# Designing a minibinder for a CopY family transcriptional regulator

The target is a CopY family transcriptional regulator from Actinomycetota, possibly a single domain of it.

Target sequence: MRRLGQLETVVMQRLWDWGRSVSVREVVEDLHKERRIAYTTVMTVLDNLHRKGLVHREKHGRAYQYHAVMSREAHTAGLLEDVLDQSPDRKATLLNFVGQLSAEEQVQLRAALAKFDEPDDIDTEE

Starting binder: PFWEDLSRDEQIEFFNDLTRRIRRVGDEEAEEALDDIAYKFDDGDFTEEDVERLFDLFRRFERRQ

A model of the two together, with the target as the first chain:
Amino acid sequence: MRRLGQLETVVMQRLWDWGRSVSVREVVEDLHKERRIAYTTVMTVLDNLHRKGLVHREKHGRAYQYHAVMSREAHTAGLLEDVLDQSPDRKATLLNFVGQLSAEEQVQLRAALAKFDEPDDIDTEE
Amino acid sequence: PFWEDLSRDEQIEFFNDLTRRIRRVGDEEAEEALDDIAYKFDDGDFTEEDVERLFDLFRRFERRQ
Repeated sequence: MRRLGQLETVVMQRLWDWGRSVSVREVVEDLHKERRIAYTTVMTVLDNLHRKGLVHREKHGRAYQYHAVMSREAHTAGLLEDVLDQSPDRKATLLNFVGQLSAEEQVQLRAALAKFDEPDDIDTEE
Repeated sequence: PFWEDLSRDEQIEFFNDLTRRIRRVGDEEAEEALDDIAYKFDDGDFTEEDVERLFDLFRRFERRQ
């Protein structure tokens, strides 16, 4: 399991918030609002994220742009999957987690699962 | 060696390695020069003159033993 550094985490949060492809310059300009940071450091962070498979990069005109490979939620689900894979009882662990969700979250999860199969299989009448 | 023969990953690692070398020495002017070159590299405004500047910096710090 690869851990994100503090700066890597900040950059991923910004990429997820933006929801679009951005240049290294855009990331640098945004981070400069809160801290002093070298251009080469941001390049390194984005390269590390690319090597970890968390961002794609594409050449747009003369410059490269970066975007997150997955949504924040999909990334988080992948982390949960990794944790579940280490559990001796995957089902019990998952049921315990779901039971700790808020009532609203449980309702939303039930509704989302109903859309997984044919409409007739799951009736989510409250 | 031709800069264009390097992959993007190799080019970025070149910048990372050179940045570490310059910081170990504490040469602020060289660090600012490298940051300017990196900016042009990533912005797509990277010329043969910039490649020469980059390799001049590399040679200056390569010979430290």

All structures and outcomes here are computed, so each verdict describes a predicted interface that no experiment has tested.

## 1. R8I

The starting binder has no reliable docked position, so the partners of its Arg8, in helix 1, are unknown. What does isoleucine do here?

Result: The variant outperforms the start in silico and becomes the template for further mutations. Ile8 rests against target Lys59 and Tyr64. A nonpolar side chain probably suits this spot better than a positive charge beside lysine.

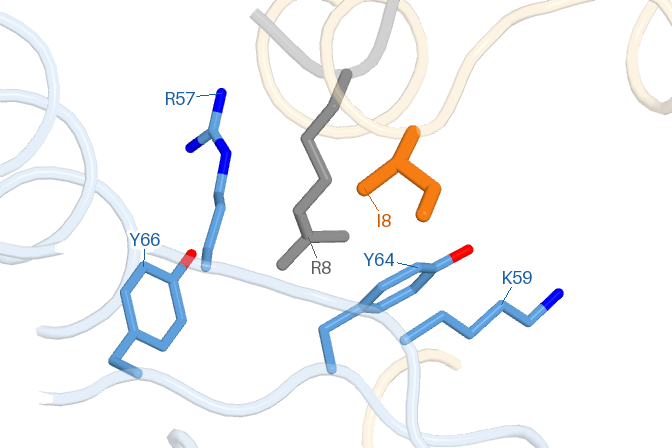
R8I near target Arg57, Lys59, Tyr64 and Tyr66, with the old side chain gray, the new one orange and target residues blue. The close-ups each come from a single predicted structure, whose polar contacts are dashed; some don't hold up in repeat predictions, and the text doesn't count them.

## 2. N16D, L34M, F41L

Binder Asn16 hydrogen-bonds to target Thr44 and Asp47. In helix 2, Leu34 grazes target Thr40 and Phe41 leans on target Tyr64. How does replacing all three fare?

Result: The combination is expected to hurt badly, and no dependable pose emerges. Asp16 may repel target Asp47, though any of the mutations could contribute.

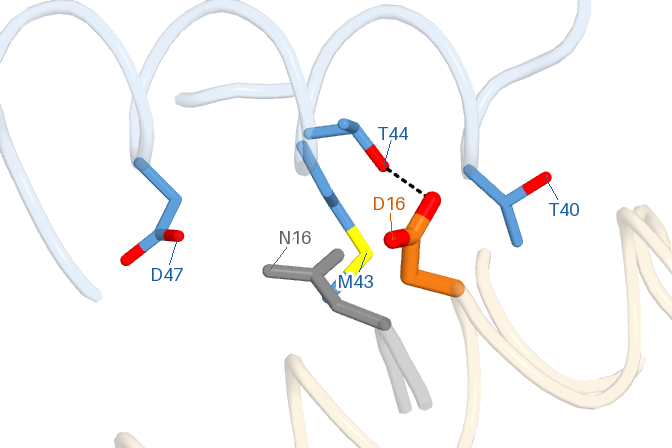
N16D beside target Thr40, Met43, Thr44 and Asp47.

## 3. L34A, Y39H, F41P

Binder Tyr39 hydrogen-bonds to target Arg25 and lies against target Tyr39. What if it changes along with Leu34 and Phe41, which meet target Thr40 and Tyr64?

Result: This variant greatly underperforms in silico and cannot be placed reliably. Proline may disrupt helix 2, but its effect is not isolated.

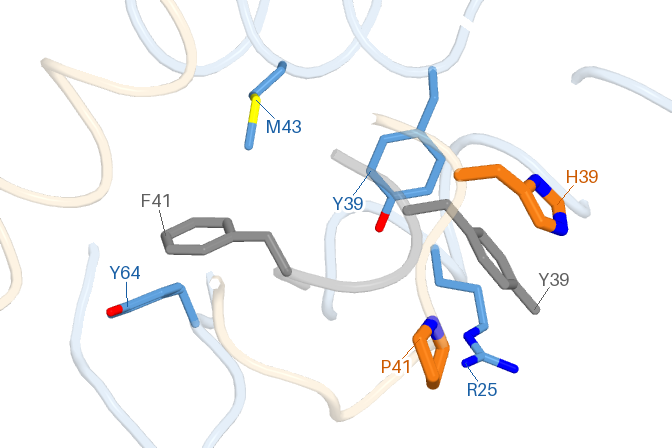
Y39H and F41P on the template's pose, with target Arg25, Tyr39, Met43 and Tyr64.

## 4. D35E

Binder Asp35 touches target Ala38 and hydrogen-bonds to the backbone of target Tyr39 and Thr40, as well as that threonine's side chain. Does a longer acid serve better?

Result: The mutation is expected to hurt, and docking becomes uncertain. The extra methylene plausibly moves the carboxylate away from its partners.

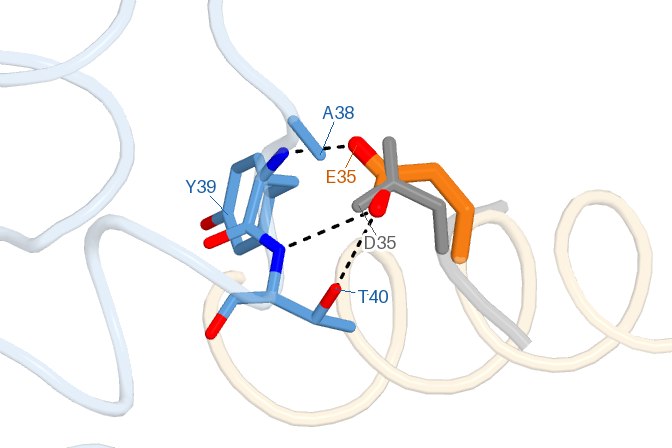
D35E next to target Ala38, Tyr39 and Thr40.

## 5. I8N, R23E, D43V

On the binder, Ile8 contacts target Lys59 and Tyr64, Arg23 hydrogen-bonds to target Thr41, and Asp43 forms a salt bridge with target Arg25. What follows from changing them together?

Result: In silico, the variant underperforms, with no trustworthy pose. Losing nonpolar packing or the salt bridge could explain this, as could the charge reversal.

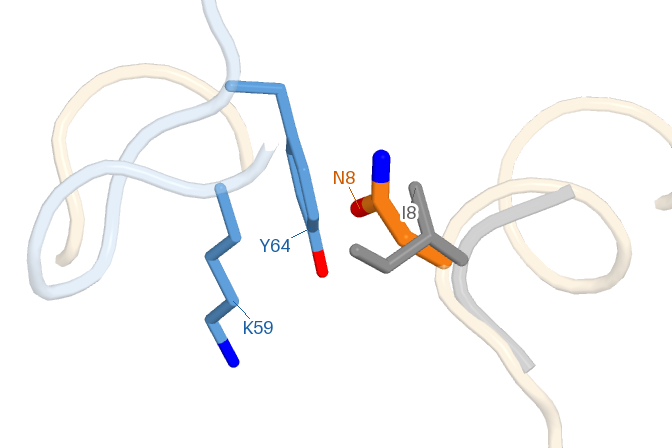
I8N overlaid on the template's pose, near target Lys59 and Tyr64.

## 6. D9L

Binder Asp9, in helix 1, forms a salt bridge with target Arg57. How does leucine compare?

Result: Leucine is expected to hurt severely, leaving the binder's placement unresolved. It cannot pair with arginine's charge, which suggests that the bridge is an important anchor.

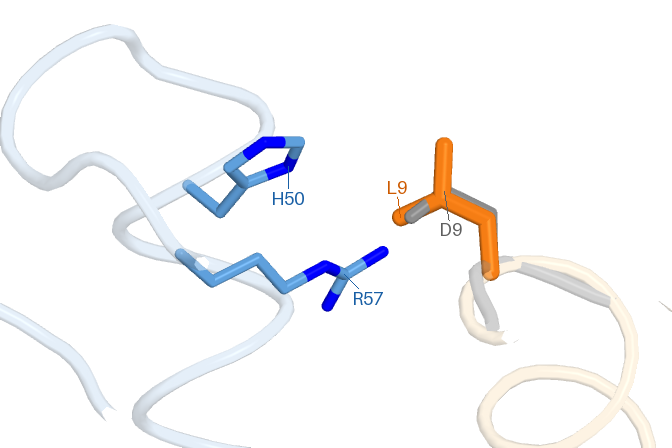
D9L on the template's pose, beside target His50 and Arg57.

## 7. D35T

Can threonine, short and polar, stand in for binder Asp35 in its hydrogen bonds to target Tyr39 and Thr40?

Result: The variant underperforms in silico and lacks a convincing pose. Taken with D35E, this suggests that the site needs both aspartate's charge and its reach.

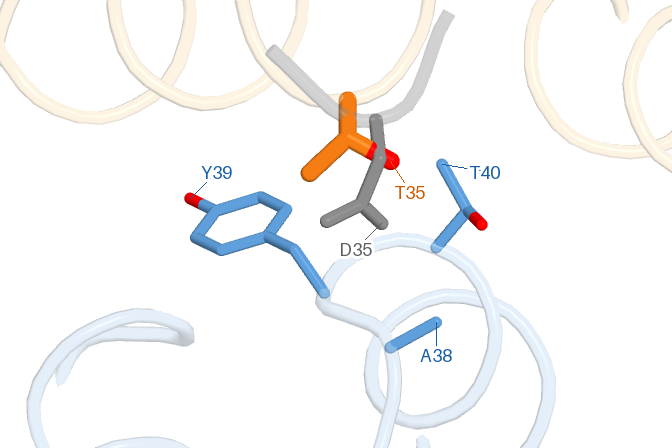
D35T facing target Ala38, Tyr39 and Thr40.

## 8. I8Y, D42A

Binder Ile8 sits against target Lys59 and Tyr64, while binder Asp42 hydrogen-bonds to target Tyr39 and the backbone of target Arg25. What do a ring and a methyl group do in their places?

Result: The pair is expected to help and is carried forward. Tyr8 lies against target Arg57 and Tyr64 and hydrogen-bonds to target Tyr66, while Ala42 meets target Val24. Together these gains apparently outweigh the costs: binder Asn16 loses its bond to target Asp47, binder Asp9 nears that same acid, and binder Ala38 leaves target Tyr39.

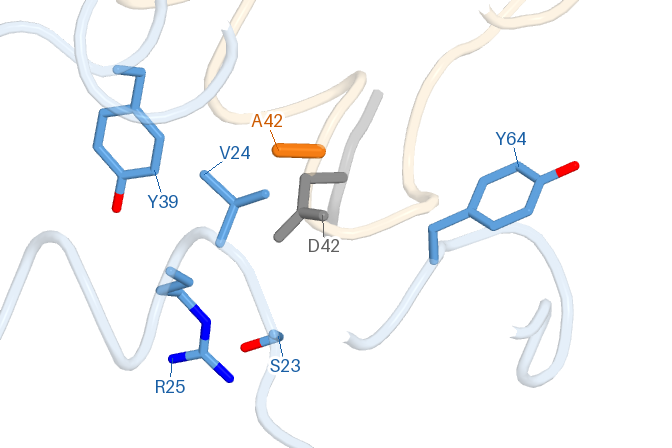
D42A among target Ser23, Val24, Arg25, Tyr39 and Tyr64.

## 9. G44E

Gly44, in a binder loop, just brushes target Arg62 and Ala63. What does glutamate bring?

Result: It underperforms by a wide margin in silico, with no clear docking. Despite the nearby arginine, the loop may need glycine's small size or backbone freedom.

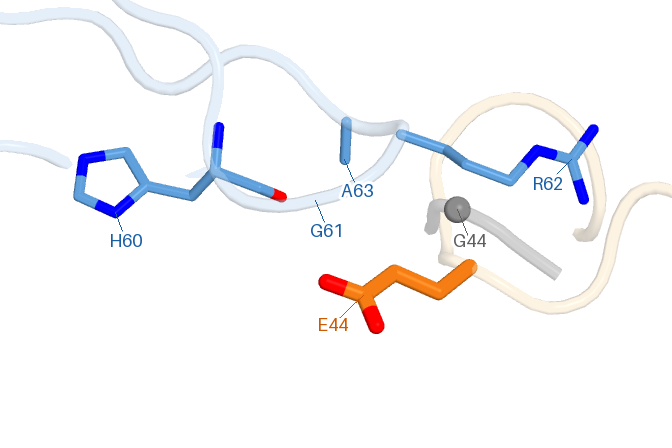
G44E alongside target His60, Gly61, Arg62 and Ala63.

## 10. F15M, Y39W

Binder Phe15, in helix 1, presses on target Met43, and binder Tyr39 on target Arg25 and Tyr39. How do a flexible chain and a larger ring compare?

Result: Together they are expected to hurt. Met15 only skims target Met43, Trp39 keeps target Tyr39 but loses Arg25, and binder Tyr8 loses its hydrogen bond. Thinner packing at either site may be responsible.

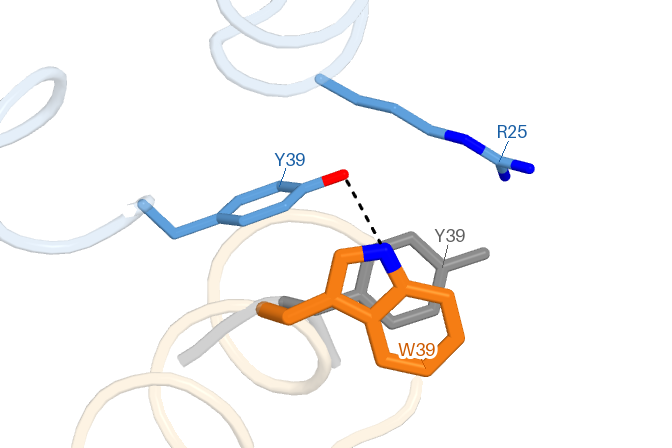
Y39W near target Arg25 and Tyr39.

## 11. F15Y, N16Q

Binder Phe15 contacts target Met43, and binder Asn16 both touches and hydrogen-bonds to target Thr44. What happens when each grows slightly?

Result: The variant underperforms the template in silico. Tyr15 reaches target Thr40 as well as Met43, and Gln16 keeps the hydrogen bond without the packing. Binder Phe41 leaves target Met43, while binder Phe46 gains target Arg62. These mixed changes offer no clear explanation.

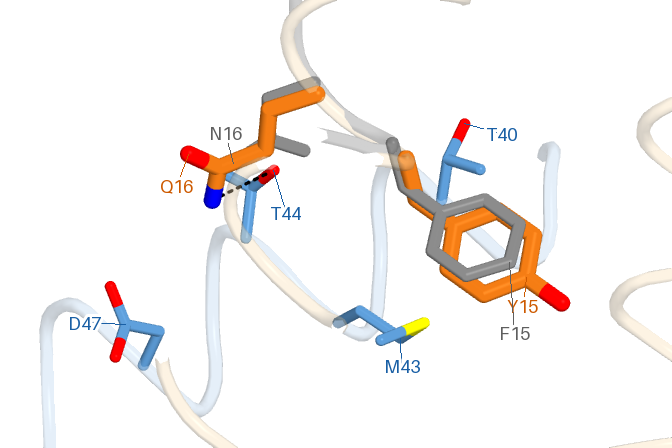
N16Q and F15Y with target Thr40, Met43, Thr44 and Asp47.

## 12. T19H

Binder Thr19, in helix 1, scarcely reaches target Thr40. What difference does histidine make?

Result: Histidine is expected to help and joins the template. It rests on target Thr40 and hydrogen-bonds to it. The longer reach probably more than offsets the loss of binder Tyr8's bond to target Tyr66.

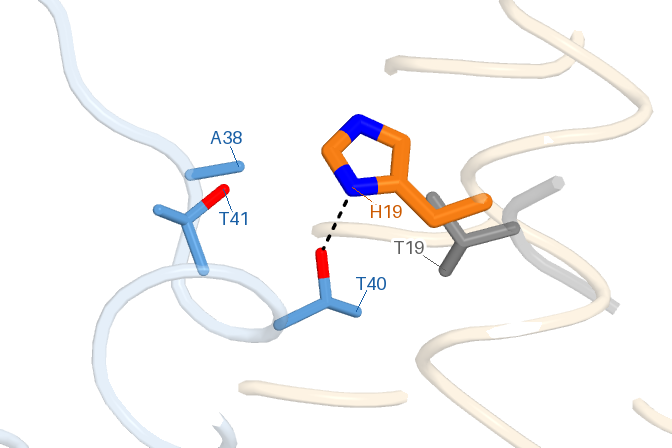
T19H beside target Ala38, Thr40 and Thr41.

## 13. F41W

Binder Phe41 now lies against target Met43. How does a larger aromatic fare?

Result: In silico, tryptophan underperforms heavily. It still touches target Met43, and binder Tyr8 regains its hydrogen bond, but binder Ile12 loses contact with that methionine. The bulkier ring may disturb their shared packing.

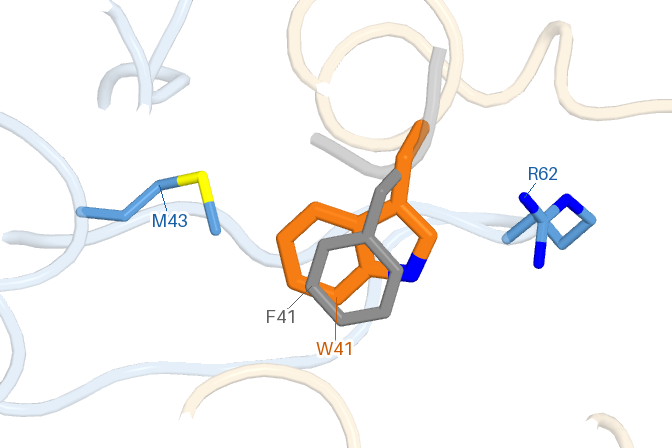
F41W with target Met43 and Arg62.

## 14. N16T, H19L, Y39Q

Binder Asn16 and His19 touch and hydrogen-bond to target Thr44 and Thr40, respectively, and binder Tyr39 meets target Tyr39. What comes of replacing all three?

Result: The variant outperforms in silico and becomes the template. Thr16 hydrogen-bonds to target Thr44, Leu19 covers target Thr40, and Gln39 stays against target Tyr39. Binder Tyr8 recovers its bond to target Tyr66, while binder Leu34 leaves target Thr40. The fit may be better overall, but no single mutation can be credited.

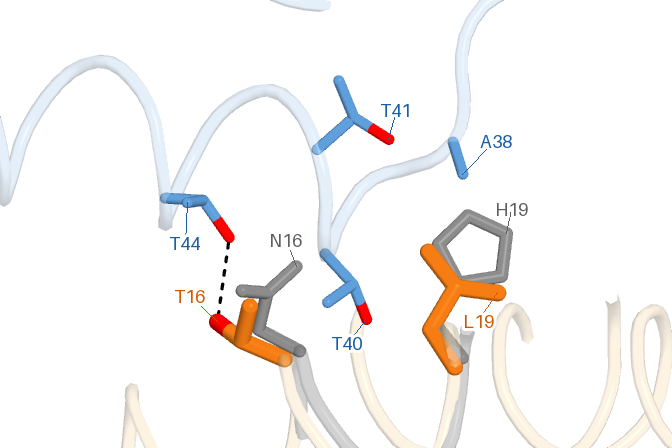
H19L and N16T near target Ala38, Thr40, Thr41 and Thr44.

## 15. T16K, G44A

Binder Thr16 hydrogen-bonds to target Thr44, and binder Gly44 lightly contacts target Arg62 and Ala63. What is the effect of enlarging both?

Result: The pair is expected to hurt greatly, and the pose becomes unreliable. Lysine may be too long, or alanine may strain the loop, which would agree with G44E.

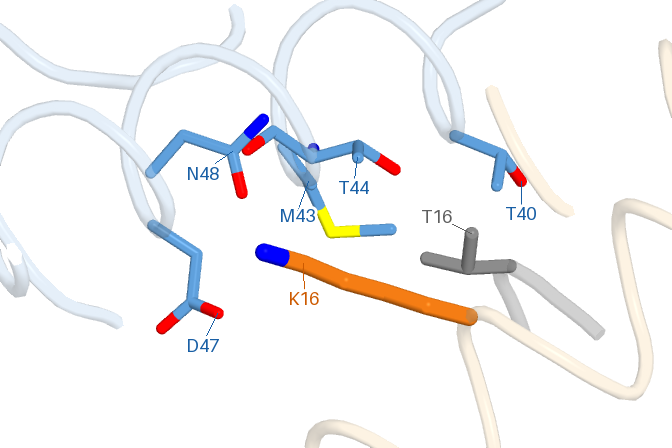
T16K on the template's pose, among target Thr40, Met43, Thr44, Asp47 and Asn48.

## 16. F15Y, A42K, D43E

On the binder, Phe15 touches target Met43, Ala42 nestles against target Val24 and Tyr39, and Asp43 pairs with target Arg25. How do larger replacements perform?

Result: They underperform sharply in silico, yielding no credible placement. Lysine could crowd the site or repel target Arg25, although the other mutations may share the blame.

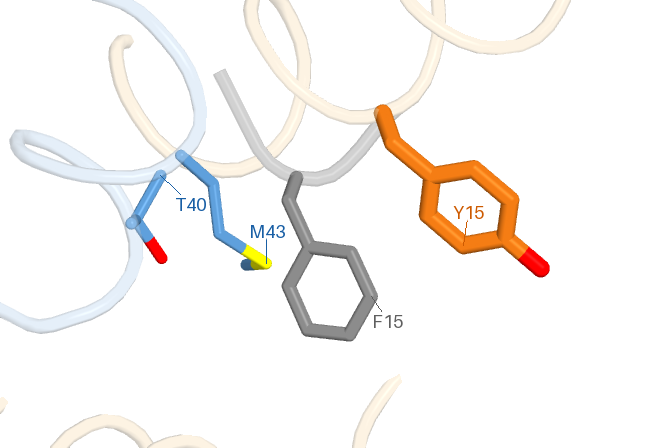
F15Y overlaid on the template's pose, with target Thr40 and Met43.

## What this target wants from a binder

Variant 14 is the best design and far outperforms the start in silico, with a confidently predicted interface. It carries R8Y, N16T, T19L, Y39Q and D42A.

Final binder: PFWEDLSYDEQIEFFTDLLRRIRRVGDEEAEEALDDIAQKFADGDFTEEDVERLFDLFRRFERRQ

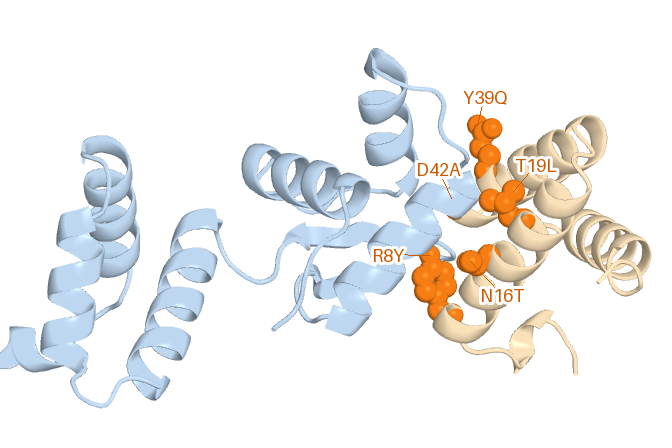
The final complex, with the target pale blue, the binder pale orange and side chains that differ from the start as orange spheres.

The predictions favor aspartates as binder anchors: Asp9 opposite target Arg57, Asp35 at the backbone of target Tyr39, and Asp43 opposite target Arg25. Single mutations support the first two.

They also favor binder Ile12, Phe15 and Phe41 clustered around target Met43, and isoleucine or tyrosine at binder position 8 against target Tyr64. Binder position 19 does well with enough reach to cover target Thr40, as histidine or leucine has. With support only from combined mutations, they favor a short polar Thr16 at target Thr44, a small Ala42 at target Val24, and Gln39 against target Tyr39. In the binder's loop, they favor keeping Gly44, close to where the backbone of Phe46 hydrogen-bonds to target Arg62.

The predictions argue against replacing binder Asp9 or Asp35, enlarging Phe41 to tryptophan, or giving Gly44 a side chain. More tentatively, they disfavor charge at binder position 16, lysine at 42 and proline within helix 2.